# Nanobody mutations against a bacterial monooxygenase

A lone tyrosine is the only aromatic residue in the site considered here, a patch of helix, strand and loop on the antibiotic biosynthesis monooxygenase of a Hydrogenedentes bacterium. The binder is a 123-residue nanobody (VHH). All structures and outcomes are computed predictions, and none is an experimental measurement.

Target sequence: MISVIAKIPLQEGKADEFTEAFKEVAKGVATEEGNFLYSLNFSKKEPDLAVIMERYQDKEALGVHSESDHYKAFGPRIKDLVAGPPEVVIMKEIIVA

Starting nanobody: QVQLVESGGGLVQAGGSLRLSCAASGRISRDWTIGWFRQAPGKERESVAAILLVLGYIHYADSVKGRFTISRDNSKNTVYLQMNSLKPEDTAVYYCAALESGFRTKPEDYDYWGQGTQVTVSS

In silico complex, binder last:
């Protein structure tokens, strides 16, 4: 199993617009057999930092996600909402309780 | 082990174009990031562009947005930097670098580095 954390800094006041774009891509992700988590998160201290948490069966499933029409459509919708480079961590799950 | 070799540098007039190539030998996975950095004489190495191969996250420095394009050849283990509308201030040694598993833009986060290729833009 693979876990992904993507931290995406947003322009001030863009969290709601980013959330609407995320709702659309999340509908598509729900159809991916190999996805087990796709959540959007904000903390109160960092209201303009979008955190996406993702879980995939393997690298093949991550590849299916990245080539999907719904994911390809997501990039253009958020292009003008971001404030800087994302930080992404891709990890192998070792132990899951 | 991964080895990175840059090519395509040279002398070009302002307003011209160059395409840099970063050829990787060894195993690069789709979850790696390839980045381009540059260092002008007397300056610190700075990020130019980066791409996370599997998820397609791309970053460009503000100074090159709209002029430079990072891309990958799916049939080869090669990443490109297309540099258009070149300016004298783009003169630098350009480095290709690789980051295993993730996306970062700071040079201190990268694991593997090429030897660099000189780009000189004359006025």
């Amino acid at each position: 199993m693979i876990s992904v954390i993507a931290k995406i800094p947003l322009q001030e006041g863009k969290a709601d617009e980013f959330t609407e774009a995320f709702k659309e891509v999340a509908k598509g992700v729900a159809t991916e057999e190999g996805n087990f988590l796709y959540s959007l998160n904000f903390s109160k201290k960092e209201p303009d930092l979008a955190v996406i948490m993702e879980r995939y069966q393997d690298k093949e499933a991550l590849g299916v996600h990245s080539e999907s029409d719904h994911y390809k459509a997501f990039g253009p919708r958020i292009k003008d909402l971001v404030a800087g480079p994302p930080e992404v961590v891709i990890m192998k799950e070792i132990i899951v309780a | 082990q991964v080895q990175l070799v840059e090519s395509g540098g040279g002398l070009v007039q302002a307003g011209g174009s160059l395409r840099l190539s970063c050829a990787a030998s060894g195993r690069i996975s789709r979850d790696w990031t390839i980045g381009w950095f540059r260092q002008a004489p007397g300056k610190e190495r700075e990020s130019v562009a980066a791409i996370l191969l599997v998820l397609g996250y791309i970053h460009y420095a503000d100074s090159v947005k709209g002029r430079f394009t990072i891309s990958r050849d799916n049939s080869k283990n090669t990443v490109y930097l297309q540099m258009n509308s070149l300016k004298p201030e783009d003169t630098a040694v350009y480095y290709c670098a690789a980051l295993e598993s993730g996306f970062r833009t700071k040079p201190e986060d990268y694991d593997y580095w090429g030897q660099g290729t000189q780009v000189t833009v004359s006025s």

Numbering is sequential along each chain and follows no antibody scheme. In the starting model, CDR1 and CDR2 reach the target's helical residues from K59 to that tyrosine, Y71, while CDR2 and CDR3 cover its loop and strand from P85 to I90. Every mutation is in the nanobody, and each variant is compared with the template, the best design up to that point.

## L55Y

L55 in CDR2 packs against target L62, and its backbone hydrogen-bonds to target Y71. With tyrosine here, the variant ranks lower. No reliable pose emerges, possibly because the larger, rigid ring fits poorly beside the helix.

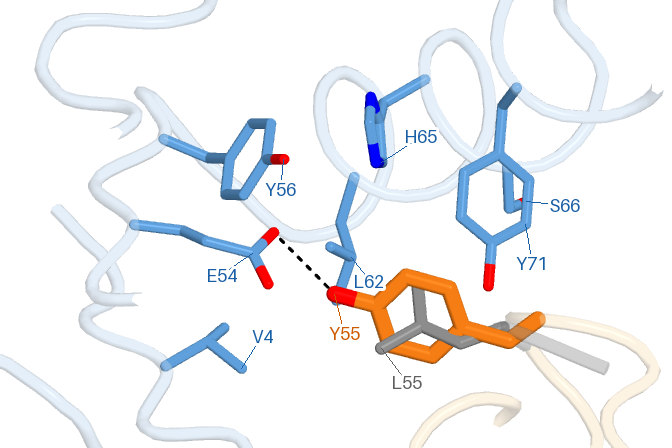
L55Y near target L62, S66 and Y71, with the old side chain in gray, the new one in orange and target residues in blue. Each close-up shows one of several predicted models, with close polar atoms joined by dashes; the discussion ignores those that don't recur across predictions.

## L52T

The CDR2 residue L52 rests on target I90. Predicted affinity decreases when it becomes threonine. The complex is not modelled with confidence; a shorter, partly polar side chain probably covers the isoleucine less well.

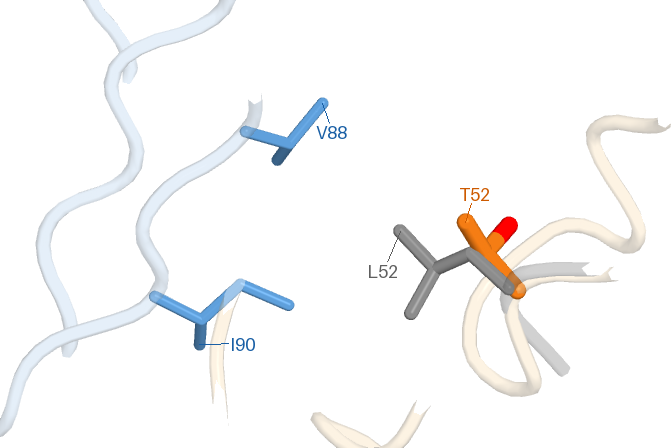
L52T laid onto the earlier design's pose, with target V88 and I90.

## V54I

V54, also in CDR2, touches target L62 and makes a backbone hydrogen bond to target S66. Isoleucine leaves the ranking essentially unchanged, and the template stays. Both contacts persist, suggesting that the extra carbon is tolerated but adds little here.

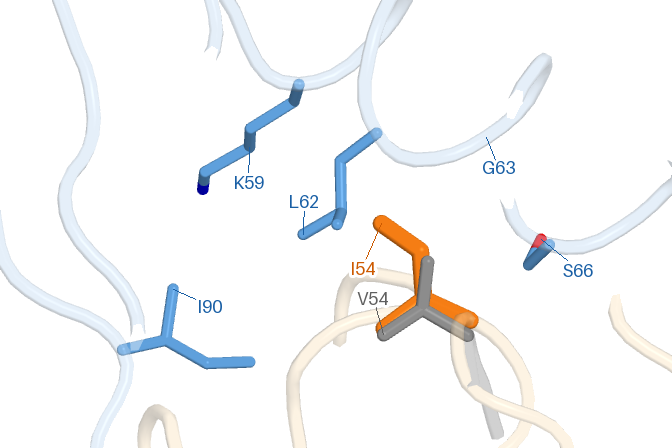
V54I beside target K59, L62 and S66.

## T105Y

In CDR3, T105 lies against target P85. The tyrosine variant ranks far lower. Its placement is uncertain, but a bulky ring may be hard to accommodate so close to the proline loop.

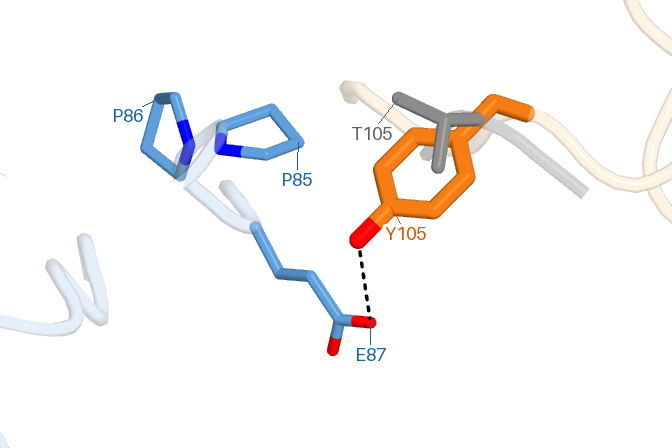
T105Y with target P85, P86 and E87.

## H59M

Nanobody H59 contacts the same target proline, P85, from CDR2. Replacing it with methionine decreases predicted affinity. No dependable pose results, and one possibility is that a flat ring suits the proline better than a flexible chain does.

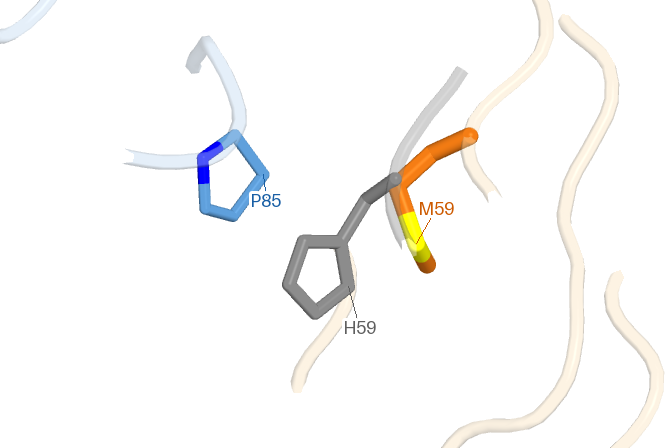
H59M next to target P85.

## R104I

R104 in CDR3 packs along target E87 and hydrogen-bonds to the backbone of target V88. Isoleucine at this position ranks lower. It only grazes V88, and nanobody L55 loses its contact with target L62. The likely cost is the arginine's reach and hydrogen bonding, along with a positive charge near the glutamate.

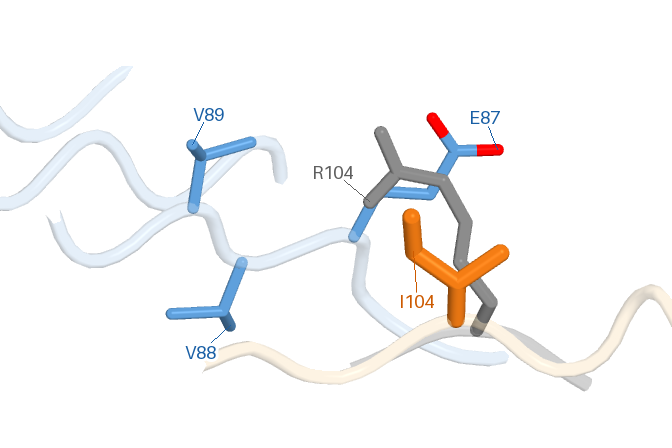
R104I alongside target E87, V88 and V89.

## Y57R

The CDR2 tyrosine Y57 sits on target P86 and V88. Arginine brings a large decrease in predicted affinity. The model finds no convincing pose, plausibly because a charged group is ill suited to this nonpolar surface.

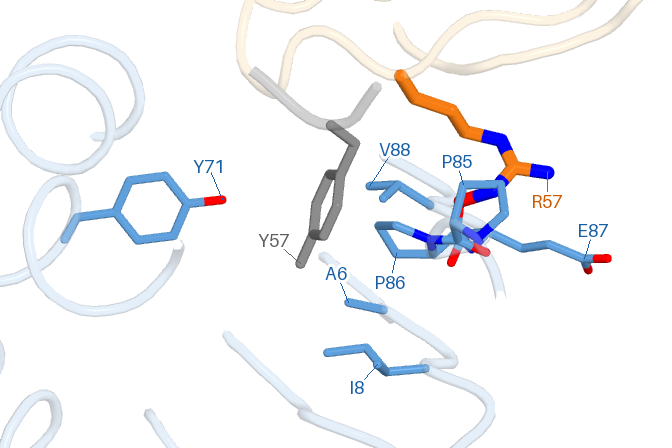
Y57R among target Y71, P86 and V88.

## F103I

F103 in CDR3 covers target P86 and V88 and pairs with V88 through a backbone-to-backbone hydrogen bond. The isoleucine variant falls far lower in rank. It has no trustworthy pose, which suggests that hydrophobicity alone is insufficient and that the ring's broad face matters.

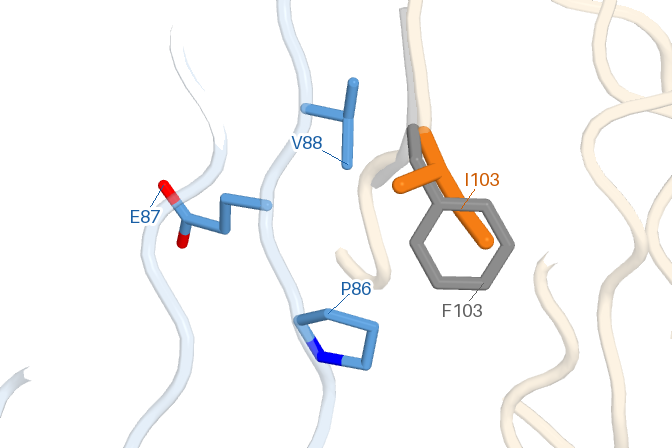
F103I with target P86, E87 and V88.

## T105M

Methionine now replaces T105, the CDR3 threonine against target P85. Predicted affinity decreases. M105 still touches P85, nanobody D31 gains packing on target K59, and nanobody S101 hydrogen-bonds to the backbone of target I90. However, nanobody R30 loses its salt bridge to target E67, and L55 its hydrogen bond to target Y71. As with tyrosine, a larger side chain may disturb how the nanobody sits.

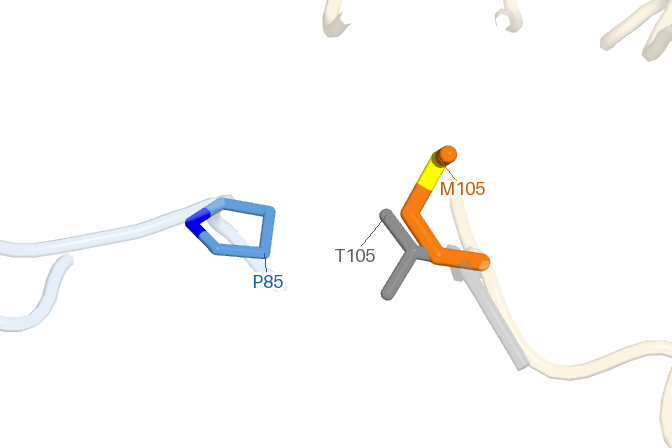
T105M beside target P85.

## Y57I

Isoleucine takes the place of Y57, the CDR2 ring on target P86 and V88. This variant ranks higher and becomes the template. I57 keeps the P86 contact but not the one with V88, so added packing does not explain the gain. Given the arginine result, a compact nonpolar residue may simply fit best.

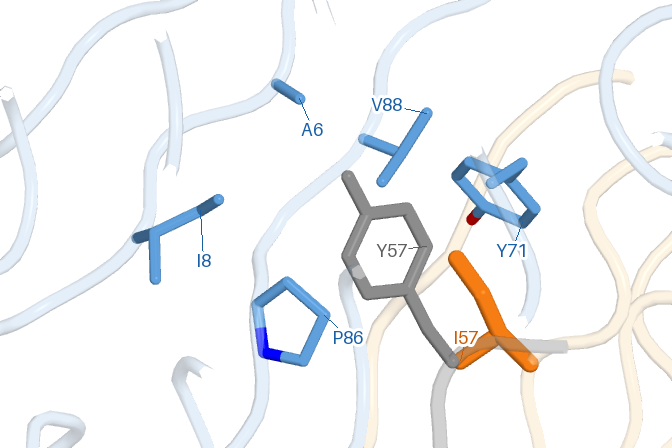
Y57I near target Y71, P86 and V88.

## G102Y

G102 in CDR3 has no side chain and only brushes target V88 and I90. Predicted affinity increases with tyrosine, and the mutation is carried forward with Y57I. The new ring packs on target V89, probably burying hydrophobic strand surface that glycine leaves uncovered.

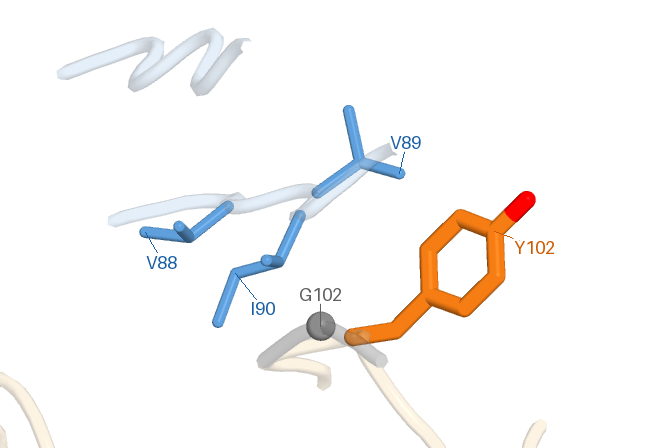
G102Y along target V88, V89 and I90.

## L55R

This mutation puts arginine in place of L55, which packs on target L62 and bonds through its backbone to target Y71. The variant ranks lower. R55 forms a salt bridge with target E54, hydrogen-bonds to target S66 and packs on S66 and Y71, but both original interactions are gone. The new polar contacts apparently fail to offset that loss and the cost of partly burying a charge.

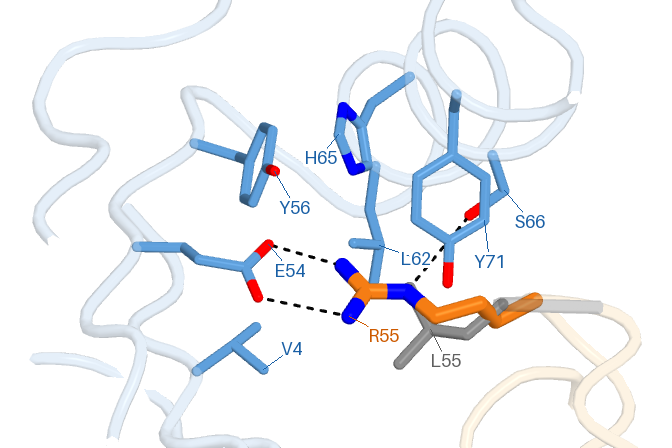
L55R among target E54, L62, S66 and Y71.

## R104H

Histidine is substituted for R104, the CDR3 partner of target E87 and the V88 backbone. Predicted affinity decreases sharply. H104 still packs on E87 but makes no hydrogen bond to V88, and nanobody I57 leaves target P86. Histidine is probably too short to reproduce the arginine's bond.

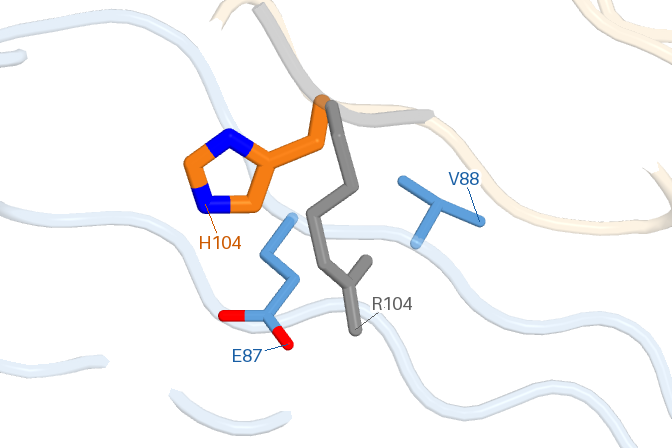
R104H with target E87 and V88.

## V54P

Proline replaces V54, which contacts target L62 and, through its backbone, target S66. The result ranks lower than the template. P54 retains both interactions, and nanobody L55 and I57 gain packing on target V88. The contacts do not account for the drop, although proline may strain CDR2.

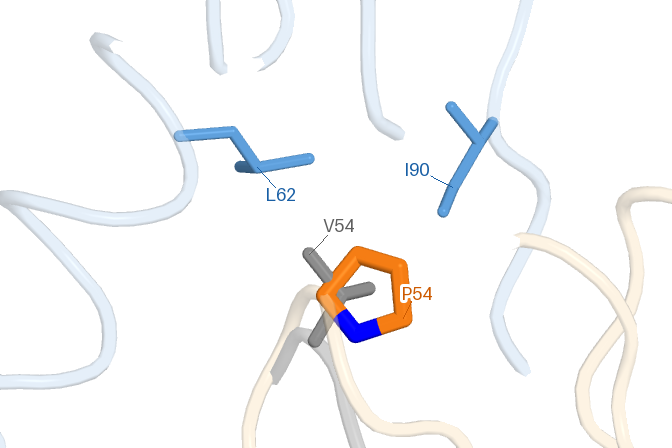
V54P near target L62 and I90.

## R104I with I57 and Y102

R104, still engaging target E87 and the V88 backbone, is changed to isoleucine on the current template. The variant ranks far lower. I104 holds no consistent target contact, and nanobody I57 loses target P86, though S101 gains packing on target I90. Every replacement at 104 removes the hydrogen bond to V88, pointing to that bond as a likely anchor.

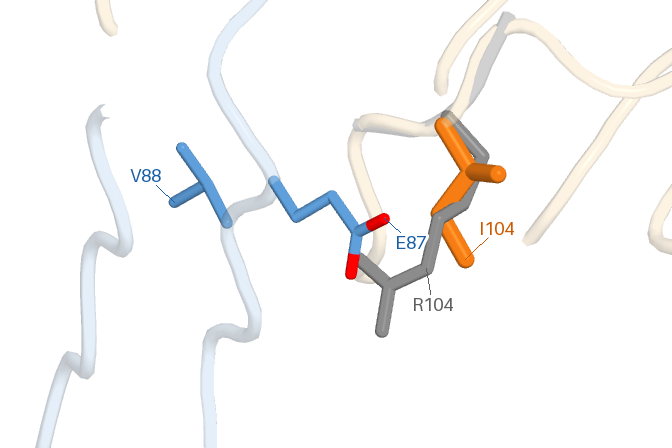
R104I beside target E87 and V88.

## V54I with I57 and Y102

V54, with its contacts to target L62 and S66, is again lengthened to isoleucine. Predicted affinity increases, making this the new template. I54 keeps both contacts and also packs on target K59, as nanobody D31 now does. The same mutation was neutral earlier, so the intervening changes may position the loop to let the extra carbon reach the lysine.

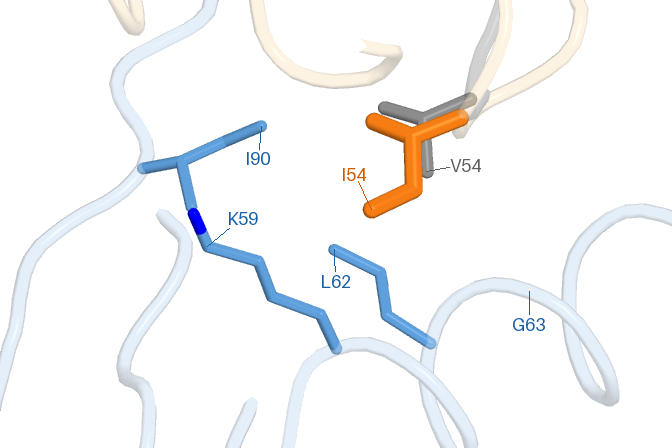
V54I with target K59, L62 and I90.

## D31N

D31 in CDR1 packs against target K59 and forms a salt bridge with it. Its neutral counterpart, asparagine, ranks lower. N31 makes only marginal contact with target K59 and I90. Because the two side chains are similar in size, the lost charge is the probable cause.

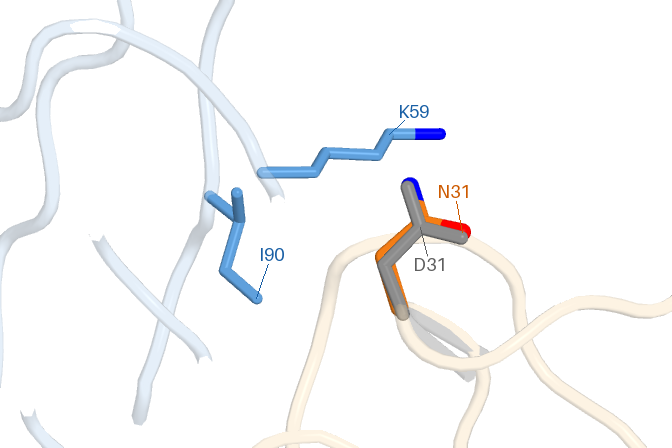
D31N near target K59 and I90.

## L55Y with I54, I57 and Y102

L55 now packs on target L62 and I90 and retains its backbone bond to target Y71. Changing it to tyrosine decreases predicted affinity. Y55 packs on target V4, L62 and Y71 and hydrogen-bonds to target E54, while nanobody L52 gains contact with target I90. As with arginine, the backbone bond to Y71 is lost, suggesting that larger residues displace the loop.

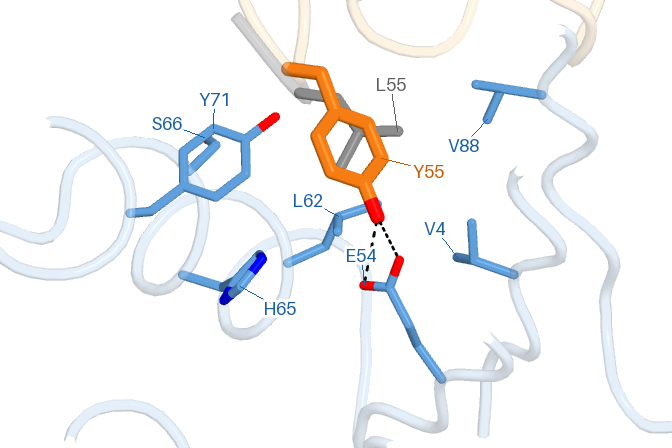
L55Y among target V4, E54, L62 and Y71.

## The final design

The best design combines V54I, Y57I and G102Y. It ranks far higher than the starting nanobody, and its interface is predicted with confidence.

Final sequence: QVQLVESGGGLVQAGGSLRLSCAASGRISRDWTIGWFRQAPGKERESVAAILLILGIIHYADSVKGRFTISRDNSKNTVYLQMNSLKPEDTAVYYCAALESYFRTKPEDYDYWGQGTQVTVSS

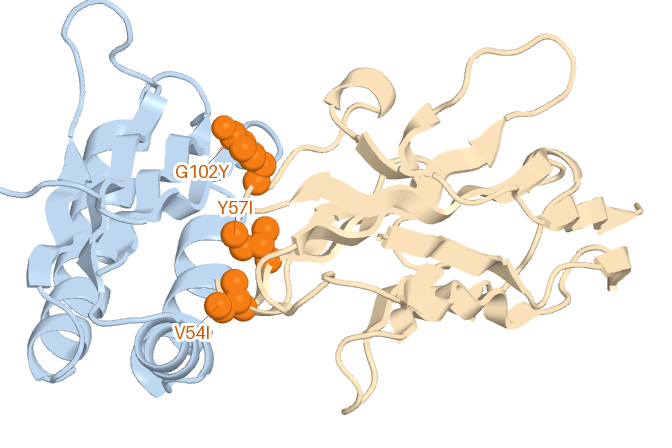
The whole final complex, with the target in pale blue, the nanobody in pale orange and side chains that differ from the start as orange spheres.

## What the predictions favor

Along the target's P85 to I90 segment, the predictions favor nonpolar cover combined with hydrogen bonds to the strand backbone. Nanobody F103 supplies a ring over P86 and V88, Y102 a ring on V89, and R104 a long donor reaching the V88 backbone, while S101 pairs with the backbone of I90. Target P85 is best served by the nanobody's H59 and the small T105. Isoleucine is preferred at nanobody position 57, although it has no steady target contact in the final model, and leucine is preferred to threonine at 52.

On the helical side, the predictions favor medium aliphatic residues, I54 and L55, against target L62, with their backbones bonded to target S66 and Y71. Complementary charges flank them: nanobody D31 meets target K59, and R30, which was never varied, meets target E67.

The changes to avoid in the nanobody are larger side chains at 55 or 105, arginine at 57, proline at 54, and loss of the ring at 59 or 103, the arginine at 104 or the negative charge at 31.